# Substitutions in a minibinder against TusD

The target is the sulfurtransferase complex subunit TusD from Alcanivoracaceae.

Target sequence: MQFSILVTAGPETAAAVTALHTTEALLRSPYSLFRVFFYGDGVHLANRLIHPGRDGEAVASRWQSLVKDNALPARVCVGAALRRGVTDDTEGQRAGLKGNNLAEGFQLVGLGEWVEAARHSDRVLHFG

Starting minibinder: PSNYEKAIALLEEYKQVLLEAGTDDGELIEDLMDAVEAAGLNDEELEKVIENLEWLIRMAREAQ

Co-folded model of the target and the binder:
């Protein structure tokens, strides 16, 4: 059984934590993960410059470690990311921006990648 | 209705369910409608998308 995950919840939300725990559980399971797709405020989970503050759990840092350490198929909506100040060098330069903050292992893509996930996965889960 | 029309109708229904749940995901759903149109899916591929949209709607309603 193959799953894909859509995350639209930002780093300060319970839903982003639940999505992280669900993804971790899938990785320990016999099920496969086709894609994790980040949209809306969820794109902030791919921002390597997020600092959790003195009281915060580092949900974004945990997501970024999970993606990197497991080579997860992590895709971030390019439009949503750019609107929220999350970019790599390539897309940032095309948009006239300077700098980059996309964490290692995440890739900026279009929503066609979500459609592909929806047609290839047995179930799509949405955390938002 | 065609499978394309069914998929779009399900996206509209999902938008309403998400709005009732208090989420602001209307922009996502409009973007997804455009992406489904642009993908040029055949009927078999659309059937899979339809199944997943029906599942998402059911799960969102049960979570409320």

All structures and binding outcomes here are computed predictions, not measurements.

Round 1 makes p.Leu41Met/p.Leu56Ala in the binder. Leu41, in a loop, rests on the target's Val115, and Leu56, in helix 3, on its Val124 and Leu125. Predicted binding is weaker, so the start remains the running best. The variant has no reliable placement on TusD. Alanine may leave a hydrophobic gap, though either substitution could be responsible.

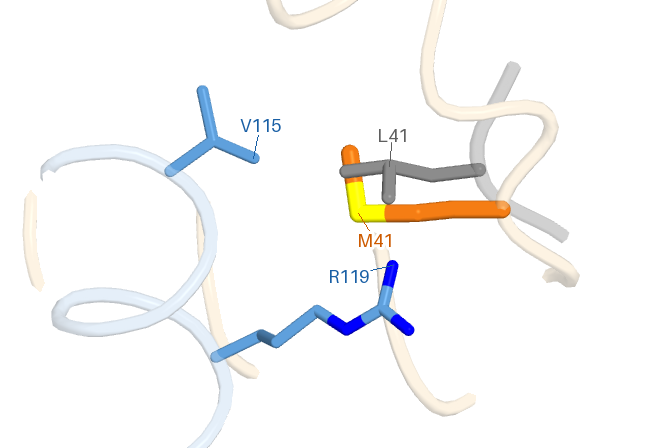
The p.Leu41Met site, with the old side chain in gray, the new one in orange, and target residues Val115 and Arg119 in blue. Dashes in these pictures mark polar contacts in a single prediction; only those that persist from model to model count as bonds in the text.

Round 2 tries p.Lys48Gln/p.Asn52Glu in helix 3. Lys48 lies against TusD's Arg119 and forms a salt bridge with its Asp122, while Asn52 hydrogen-bonds to the target backbone at Ala118, Ser121 and Val124. Afterward, the binder is expected to bind far more loosely. No dependable complex emerges, plausibly because both a charge pair and a hydrogen-bond donor are gone.

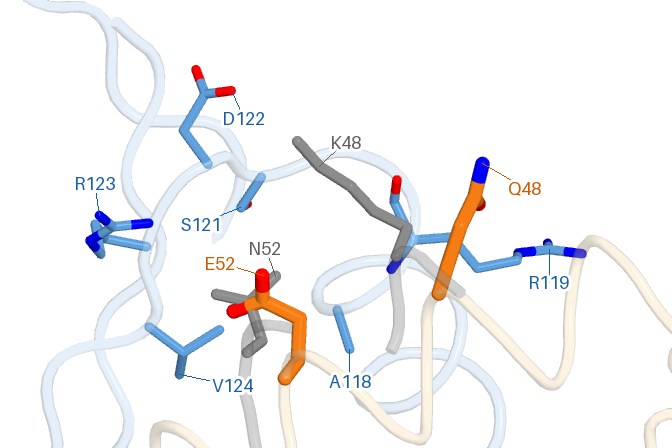
p.Lys48Gln/p.Asn52Glu with target residues Ala118, Arg119, Ser121, Asp122 and Val124.

Round 3, p.Asn52Trp, replaces only that asparagine, which also leans on the target's Arg123 and Val124. In the model, the variant seems to bind much less strongly than the running best. Its position is uncertain, but a bulky indole probably cannot reproduce the small amide's backbone hydrogen bonds.

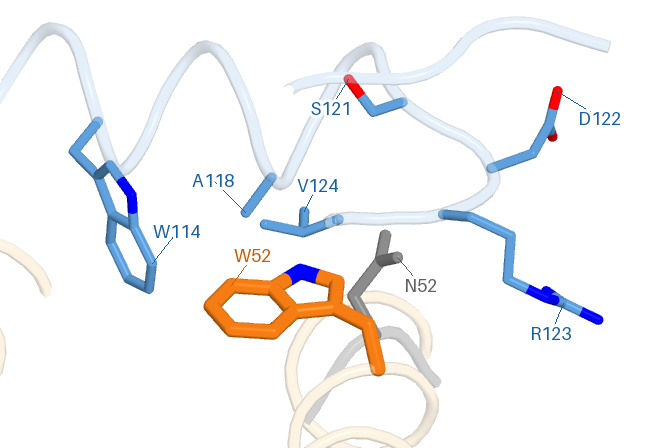
p.Asn52Trp with target residues Ala118, Ser121, Arg123 and Val124.

Round 4 brings p.Leu56Phe, where leucine meets Val124 and Leu125 on a target strand. This is expected to weaken the complex greatly. New contacts cannot be assigned. Since both side chains are hydrophobic, the ring's size or shape is the likely problem.

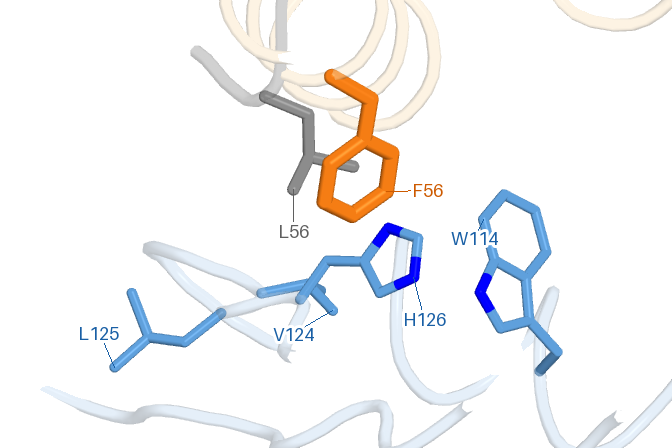
p.Leu56Phe with target residues Trp114, Val124, Leu125 and His126.

Round 5 moves to helix 2 with p.Leu28Ala/p.Ala35Leu. Leu28 touches TusD's Tyr39, and Ala35 its Leu111. The predicted verdict is a large loss, with no clear binding arrangement. Shrinking one side chain could open a cavity, while enlarging the other could hold the helix away from the target.

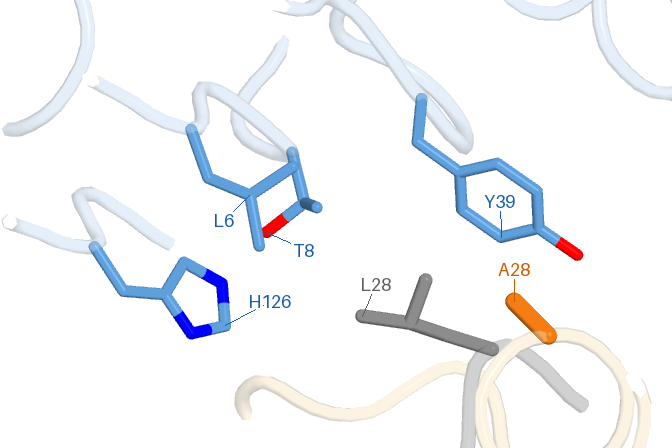
p.Leu28Ala overlaid on the earlier design's pose, with target residues Leu6, Thr8, Tyr39 and His126.

Round 6 puts p.Leu41Asp in the loop position that covers the target's Val115. Computed affinity is sharply down, and the binder finds no settled position. A carboxylate is costly to pull out of water, so it probably makes a poor partner for valine.

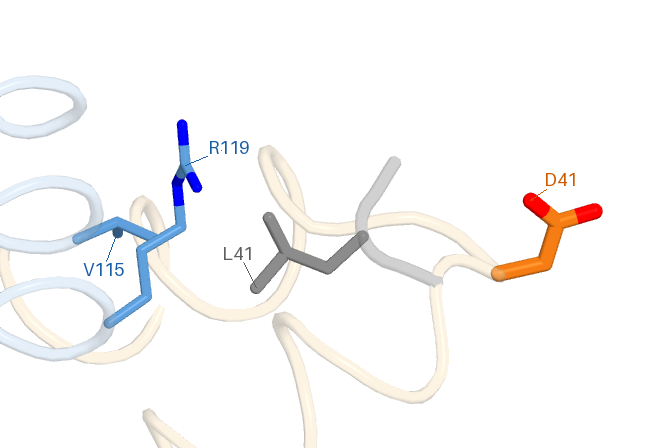
p.Leu41Asp overlaid on the earlier design's pose, with target residues Val115 and Arg119.

Round 7 is p.Glu27Lys/p.Lys48Leu. Glu27, in helix 2, pairs with TusD's Arg83, and Lys48 with its Asp122. Modelled binding is weaker, and the geometry is unresolved. Losing two salt bridges and placing a positive charge near an arginine could each contribute.

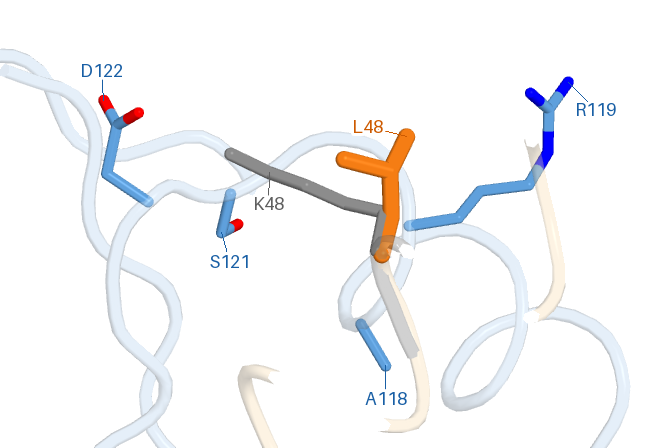
p.Lys48Leu with target residues Ala118, Arg119, Ser121 and Asp122.

Round 8 combines p.Leu28Met/p.Leu32Tyr in helix 2. Leu28 contacts the target's Tyr39, and Leu32 its Leu111 and Trp114. After these substitutions, the binder is predicted to hold on far more loosely. No trustworthy interface results. Burying tyrosine's hydroxyl among nonpolar residues may be costly, but methionine's effect cannot be separated out.

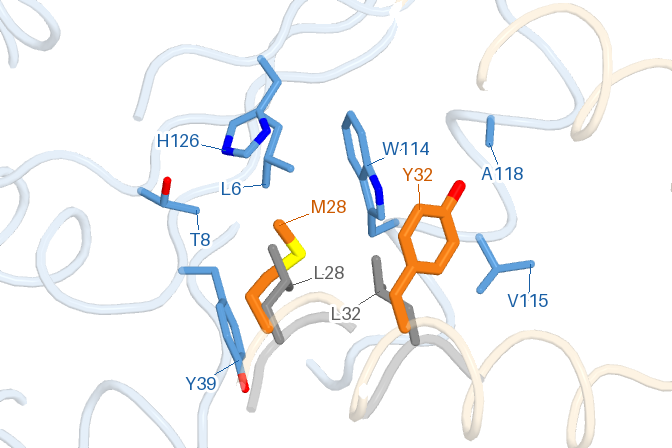
p.Leu28Met/p.Leu32Tyr with target residues Leu6, Tyr39, Trp114, Val115 and Ala118.

Round 9, p.Leu56Tyr, returns to the leucine beside TusD's Val124 and Leu125. The modelled variant appears to bind much less strongly than the running best. Its contacts are unclear, but the parallel with phenylalanine suggests that this site accommodates aromatic rings poorly.

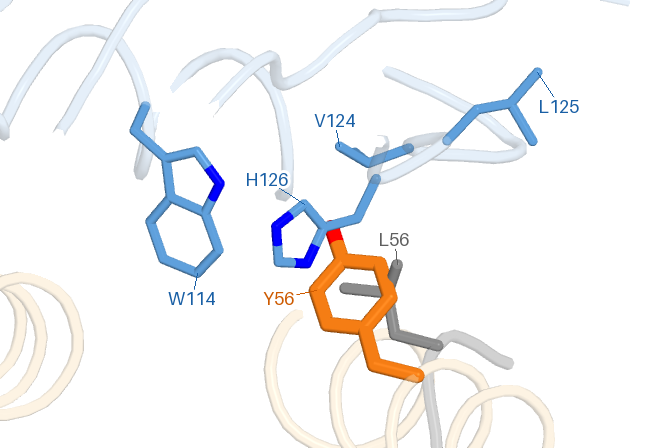
p.Leu56Tyr with target residues Trp114, Val124, Leu125 and His126.

Round 10 makes p.Leu32Val/p.Ala35Met. Both original residues touch the target's Leu111, and Leu32 also reaches its Trp114. The computed verdict is a loss, with no reliable placement. Valine may fall short of the hydrophobic surface, or methionine may crowd it.

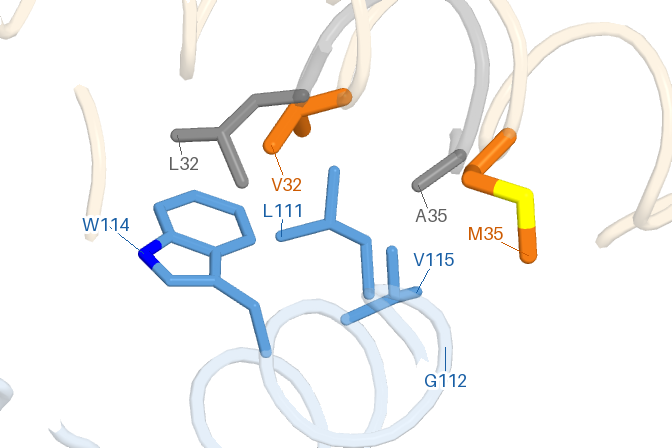
p.Leu32Val/p.Ala35Met with target residues Leu111, Gly112, Trp114 and Val115.

Round 11, p.Lys48Trp/p.Asn52Val, changes the lysine paired with TusD's Asp122 and the asparagine bonded to its backbone. The pair is expected to weaken the complex considerably. The model offers no firm contacts, and a likely reason for the loss is that neither new side chain can do its predecessor's polar job.

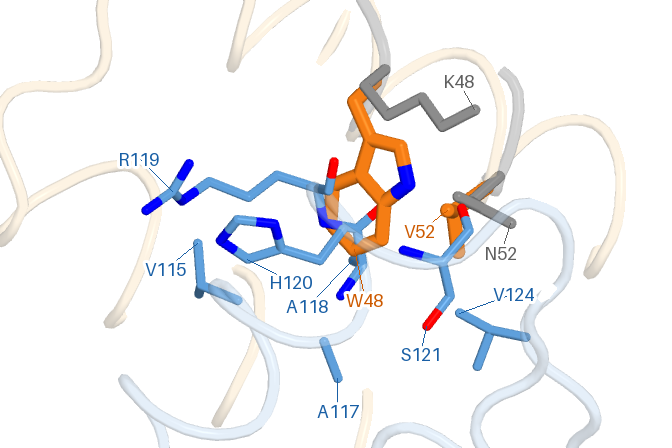
p.Lys48Trp/p.Asn52Val overlaid on the earlier design's pose, with target residues Ala118, Arg119, Ser121 and Val124.

Round 12 tests p.Glu20Lys/p.Ala35Asp. Glu20, in helix 1, has no lasting contact with TusD, whereas Ala35 sits against its Leu111. The prediction is a large loss, and the binder's position is undetermined. Charge beside a hydrophobic residue is a plausible cause, although an effect of the new lysine is not excluded.

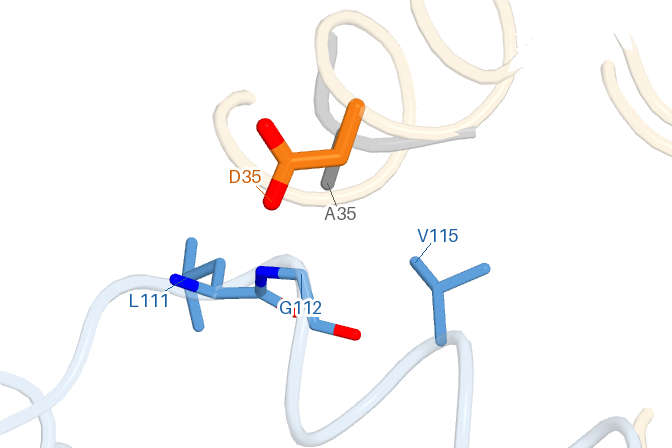
p.Ala35Asp with target residues Leu111, Gly112 and Val115.

Round 13 introduces p.Tyr14Leu/p.Leu41Phe. Tyr14, in helix 1, hydrogen-bonds to the target's His126, and Leu41 lies on its Val115. Predicted binding is much weaker, with no well-defined complex. Leucine lacks the hydroxyl for that bond, and phenylalanine may fit the loop poorly, so either could matter.

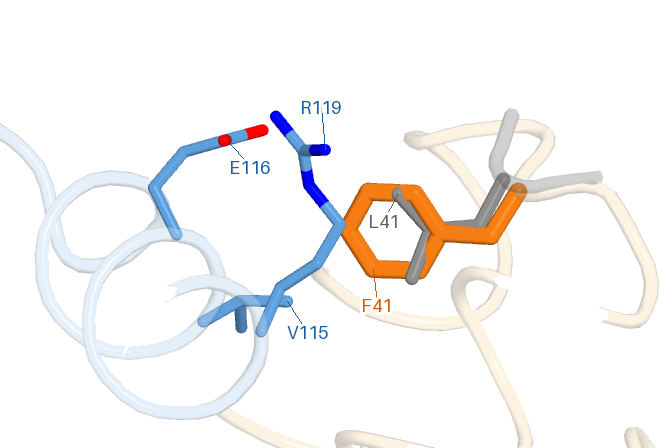
p.Leu41Phe with target residues Val115, Glu116 and Arg119.

Round 14 isolates p.Asn52Glu, at the amide that bonds to TusD's backbone. The binder is expected to bind more loosely, and its placement is uncertain. Charged glutamate cannot donate hydrogen bonds to backbone carbonyls, which may explain the drop. Round 2 falls further, suggesting that replacing the binder's Lys48 adds a cost there.

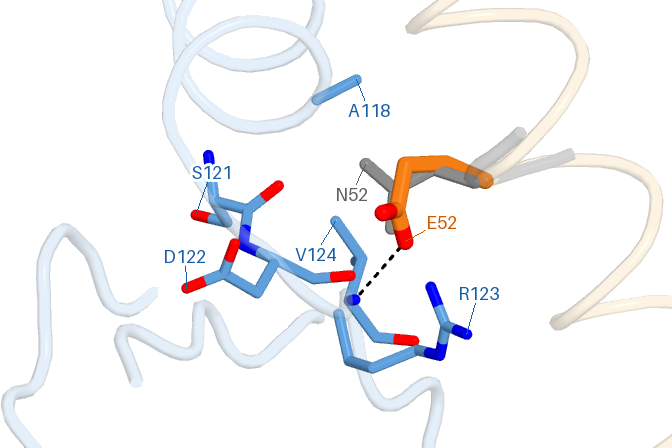
p.Asn52Glu with target residues Ala118, Ser121, Asp122 and Val124.

Round 15 takes p.Ala35Leu alone, at the alanine facing the target's Leu111. By prediction, this variant binds far less strongly than the running best. No contacts can be trusted, but the site probably lacks room for leucine. This substitution is enough for a loss like round 5's, so that round says little about position 28.

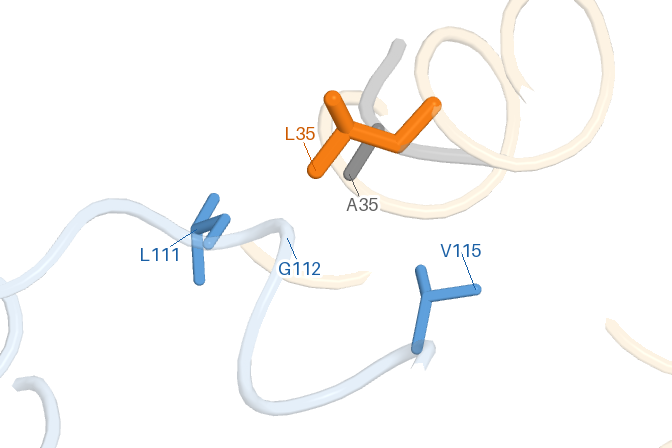
p.Ala35Leu with target residues Leu111, Gly112 and Val115.

Round 16 is p.Asp31Leu in helix 2, where aspartate hydrogen-bonds to TusD's Tyr39 and touches its Leu111. This is expected to weaken the complex, leaving the start as the running best. Leucine keeps the Leu111 contact but loses the hydrogen bond, which added hydrophobicity apparently does not replace.

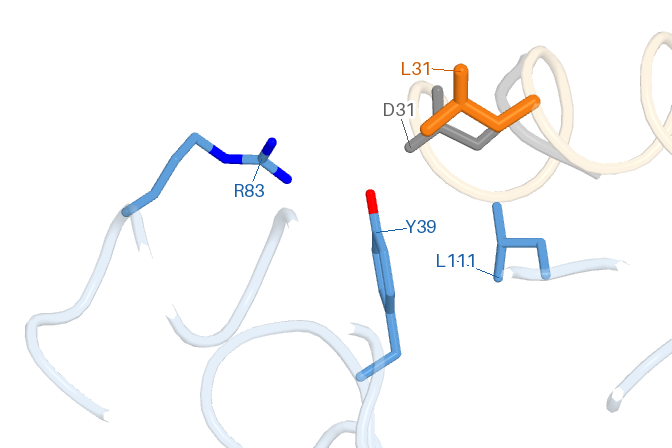
p.Asp31Leu with target residues Tyr39, Arg83 and Leu111.

Round 17 makes p.Leu28Phe/p.Glu45Gln. Leu28 rests on the target's Tyr39, and Glu45, in helix 3, lies against its Arg119 in a salt bridge. The predicted verdict is a gain, and both substitutions enter the running best. Phe28 reaches TusD's Leu6, Leu111 and Trp114 as well as Tyr39, while Gln45 stays against Arg119 without the charge pair. The ring plausibly fills this hydrophobic patch more fully, though neither substitution is tested alone.

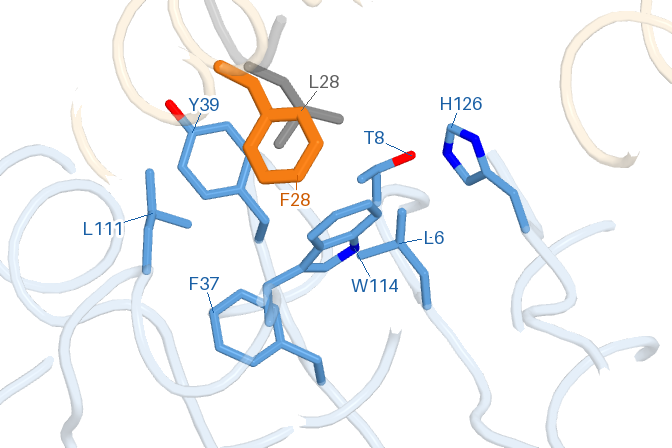
p.Leu28Phe with target residues Leu6, Tyr39, Leu111 and Trp114.

Round 18 adds p.Asp25Gln, at a loop residue that only grazes the target's Thr8 and His126. Computed affinity is sharply up, and the substitution is carried forward. Gln25 hydrogen-bonds to Thr8, probably helped by its longer reach. Elsewhere, the binder's Tyr14 settles against His126 and its Trp55 bonds to the target backbone at Val124, while Phe28 loses touch with TusD's Leu111. Part of the benefit may therefore come from a shift in how the binder sits.

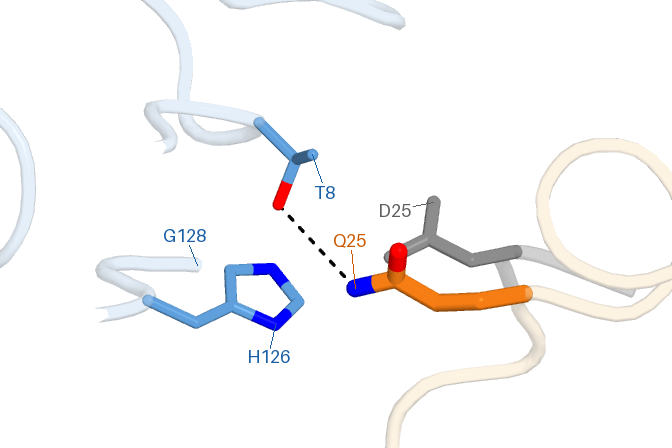
p.Asp25Gln with target residues Thr8, His126 and Gly128.

Round 19 tries p.Leu32Phe/p.Ala35Gly. Leu32 lies against TusD's Leu111 and Trp114, and Ala35 against the same Leu111. Predicted binding is stronger, making this the running best. Phe32 spans the target's Trp114, Val115 and Ala118, and Gly35 just brushes Val115. The binder's Gln25 now nestles against Thr8, and its Glu27 gains packing and a backbone hydrogen bond with Tyr39, while its Leu41 leaves Val115. Glycine may make room for the ring to settle on the target helix, but the gain can only be assigned to the pair.

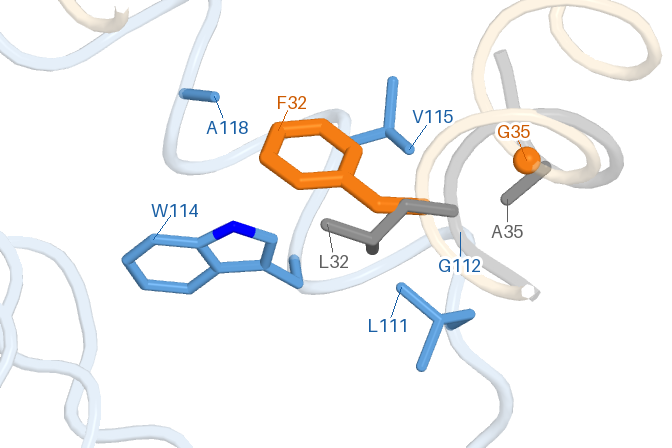
p.Leu32Phe/p.Ala35Gly with target residues Leu111, Trp114, Val115 and Ala118.

The best design overall carries p.Asp25Gln/p.Leu28Phe/p.Leu32Phe/p.Ala35Gly/p.Glu45Gln. It ranks far above the start in predicted binding, and its interface is modelled with confidence.

Final sequence: PSNYEKAIALLEEYKQVLLEAGTDQGEFIEDFMDGVEAAGLNDEQLEKVIENLEWLIRMAREAQ

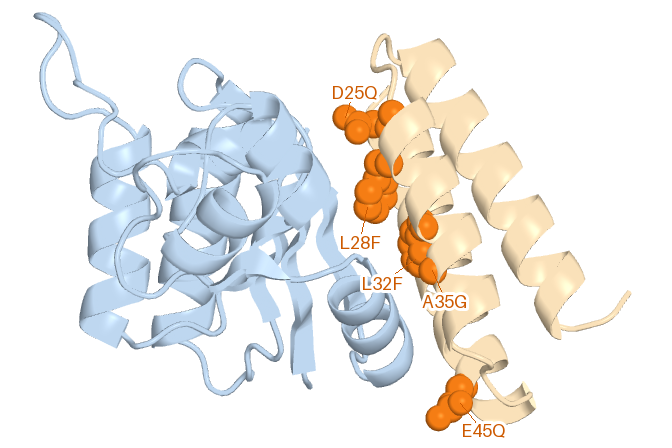
The whole final complex, with the target in pale blue, the binder in pale orange, and side chains that differ from the start as orange spheres.

Against TusD, the predictions favor a binder whose helix 2 pairs large hydrophobic side chains with a very small neighbor. Phenylalanines at 28 and 32 cover the target's Leu6, Tyr39, Trp114, Val115 and Ala118, with glycine at 35, although each of the three arrives alongside another substitution. On helix 3, leucine at 56 suits the target's Val124 and Leu125 better than either aromatic residue tried.

Around that core, the predictions favor well-placed hydrogen bonds: from Asn52 to the target backbone, from Gln25 to its Thr8, and between Asp31 and its Tyr39. The best design also keeps Tyr14 against TusD's His126 and the salt bridges from Glu27 and Lys48 to its Arg83 and Asp122, though support for these comes from paired substitutions. The salt bridge at binder position 45 appears dispensable, at least alongside Phe28. The clearest things to avoid in the binder are leucine at 35, aspartate at 41, glutamate or tryptophan at 52, and phenylalanine or tyrosine at 56.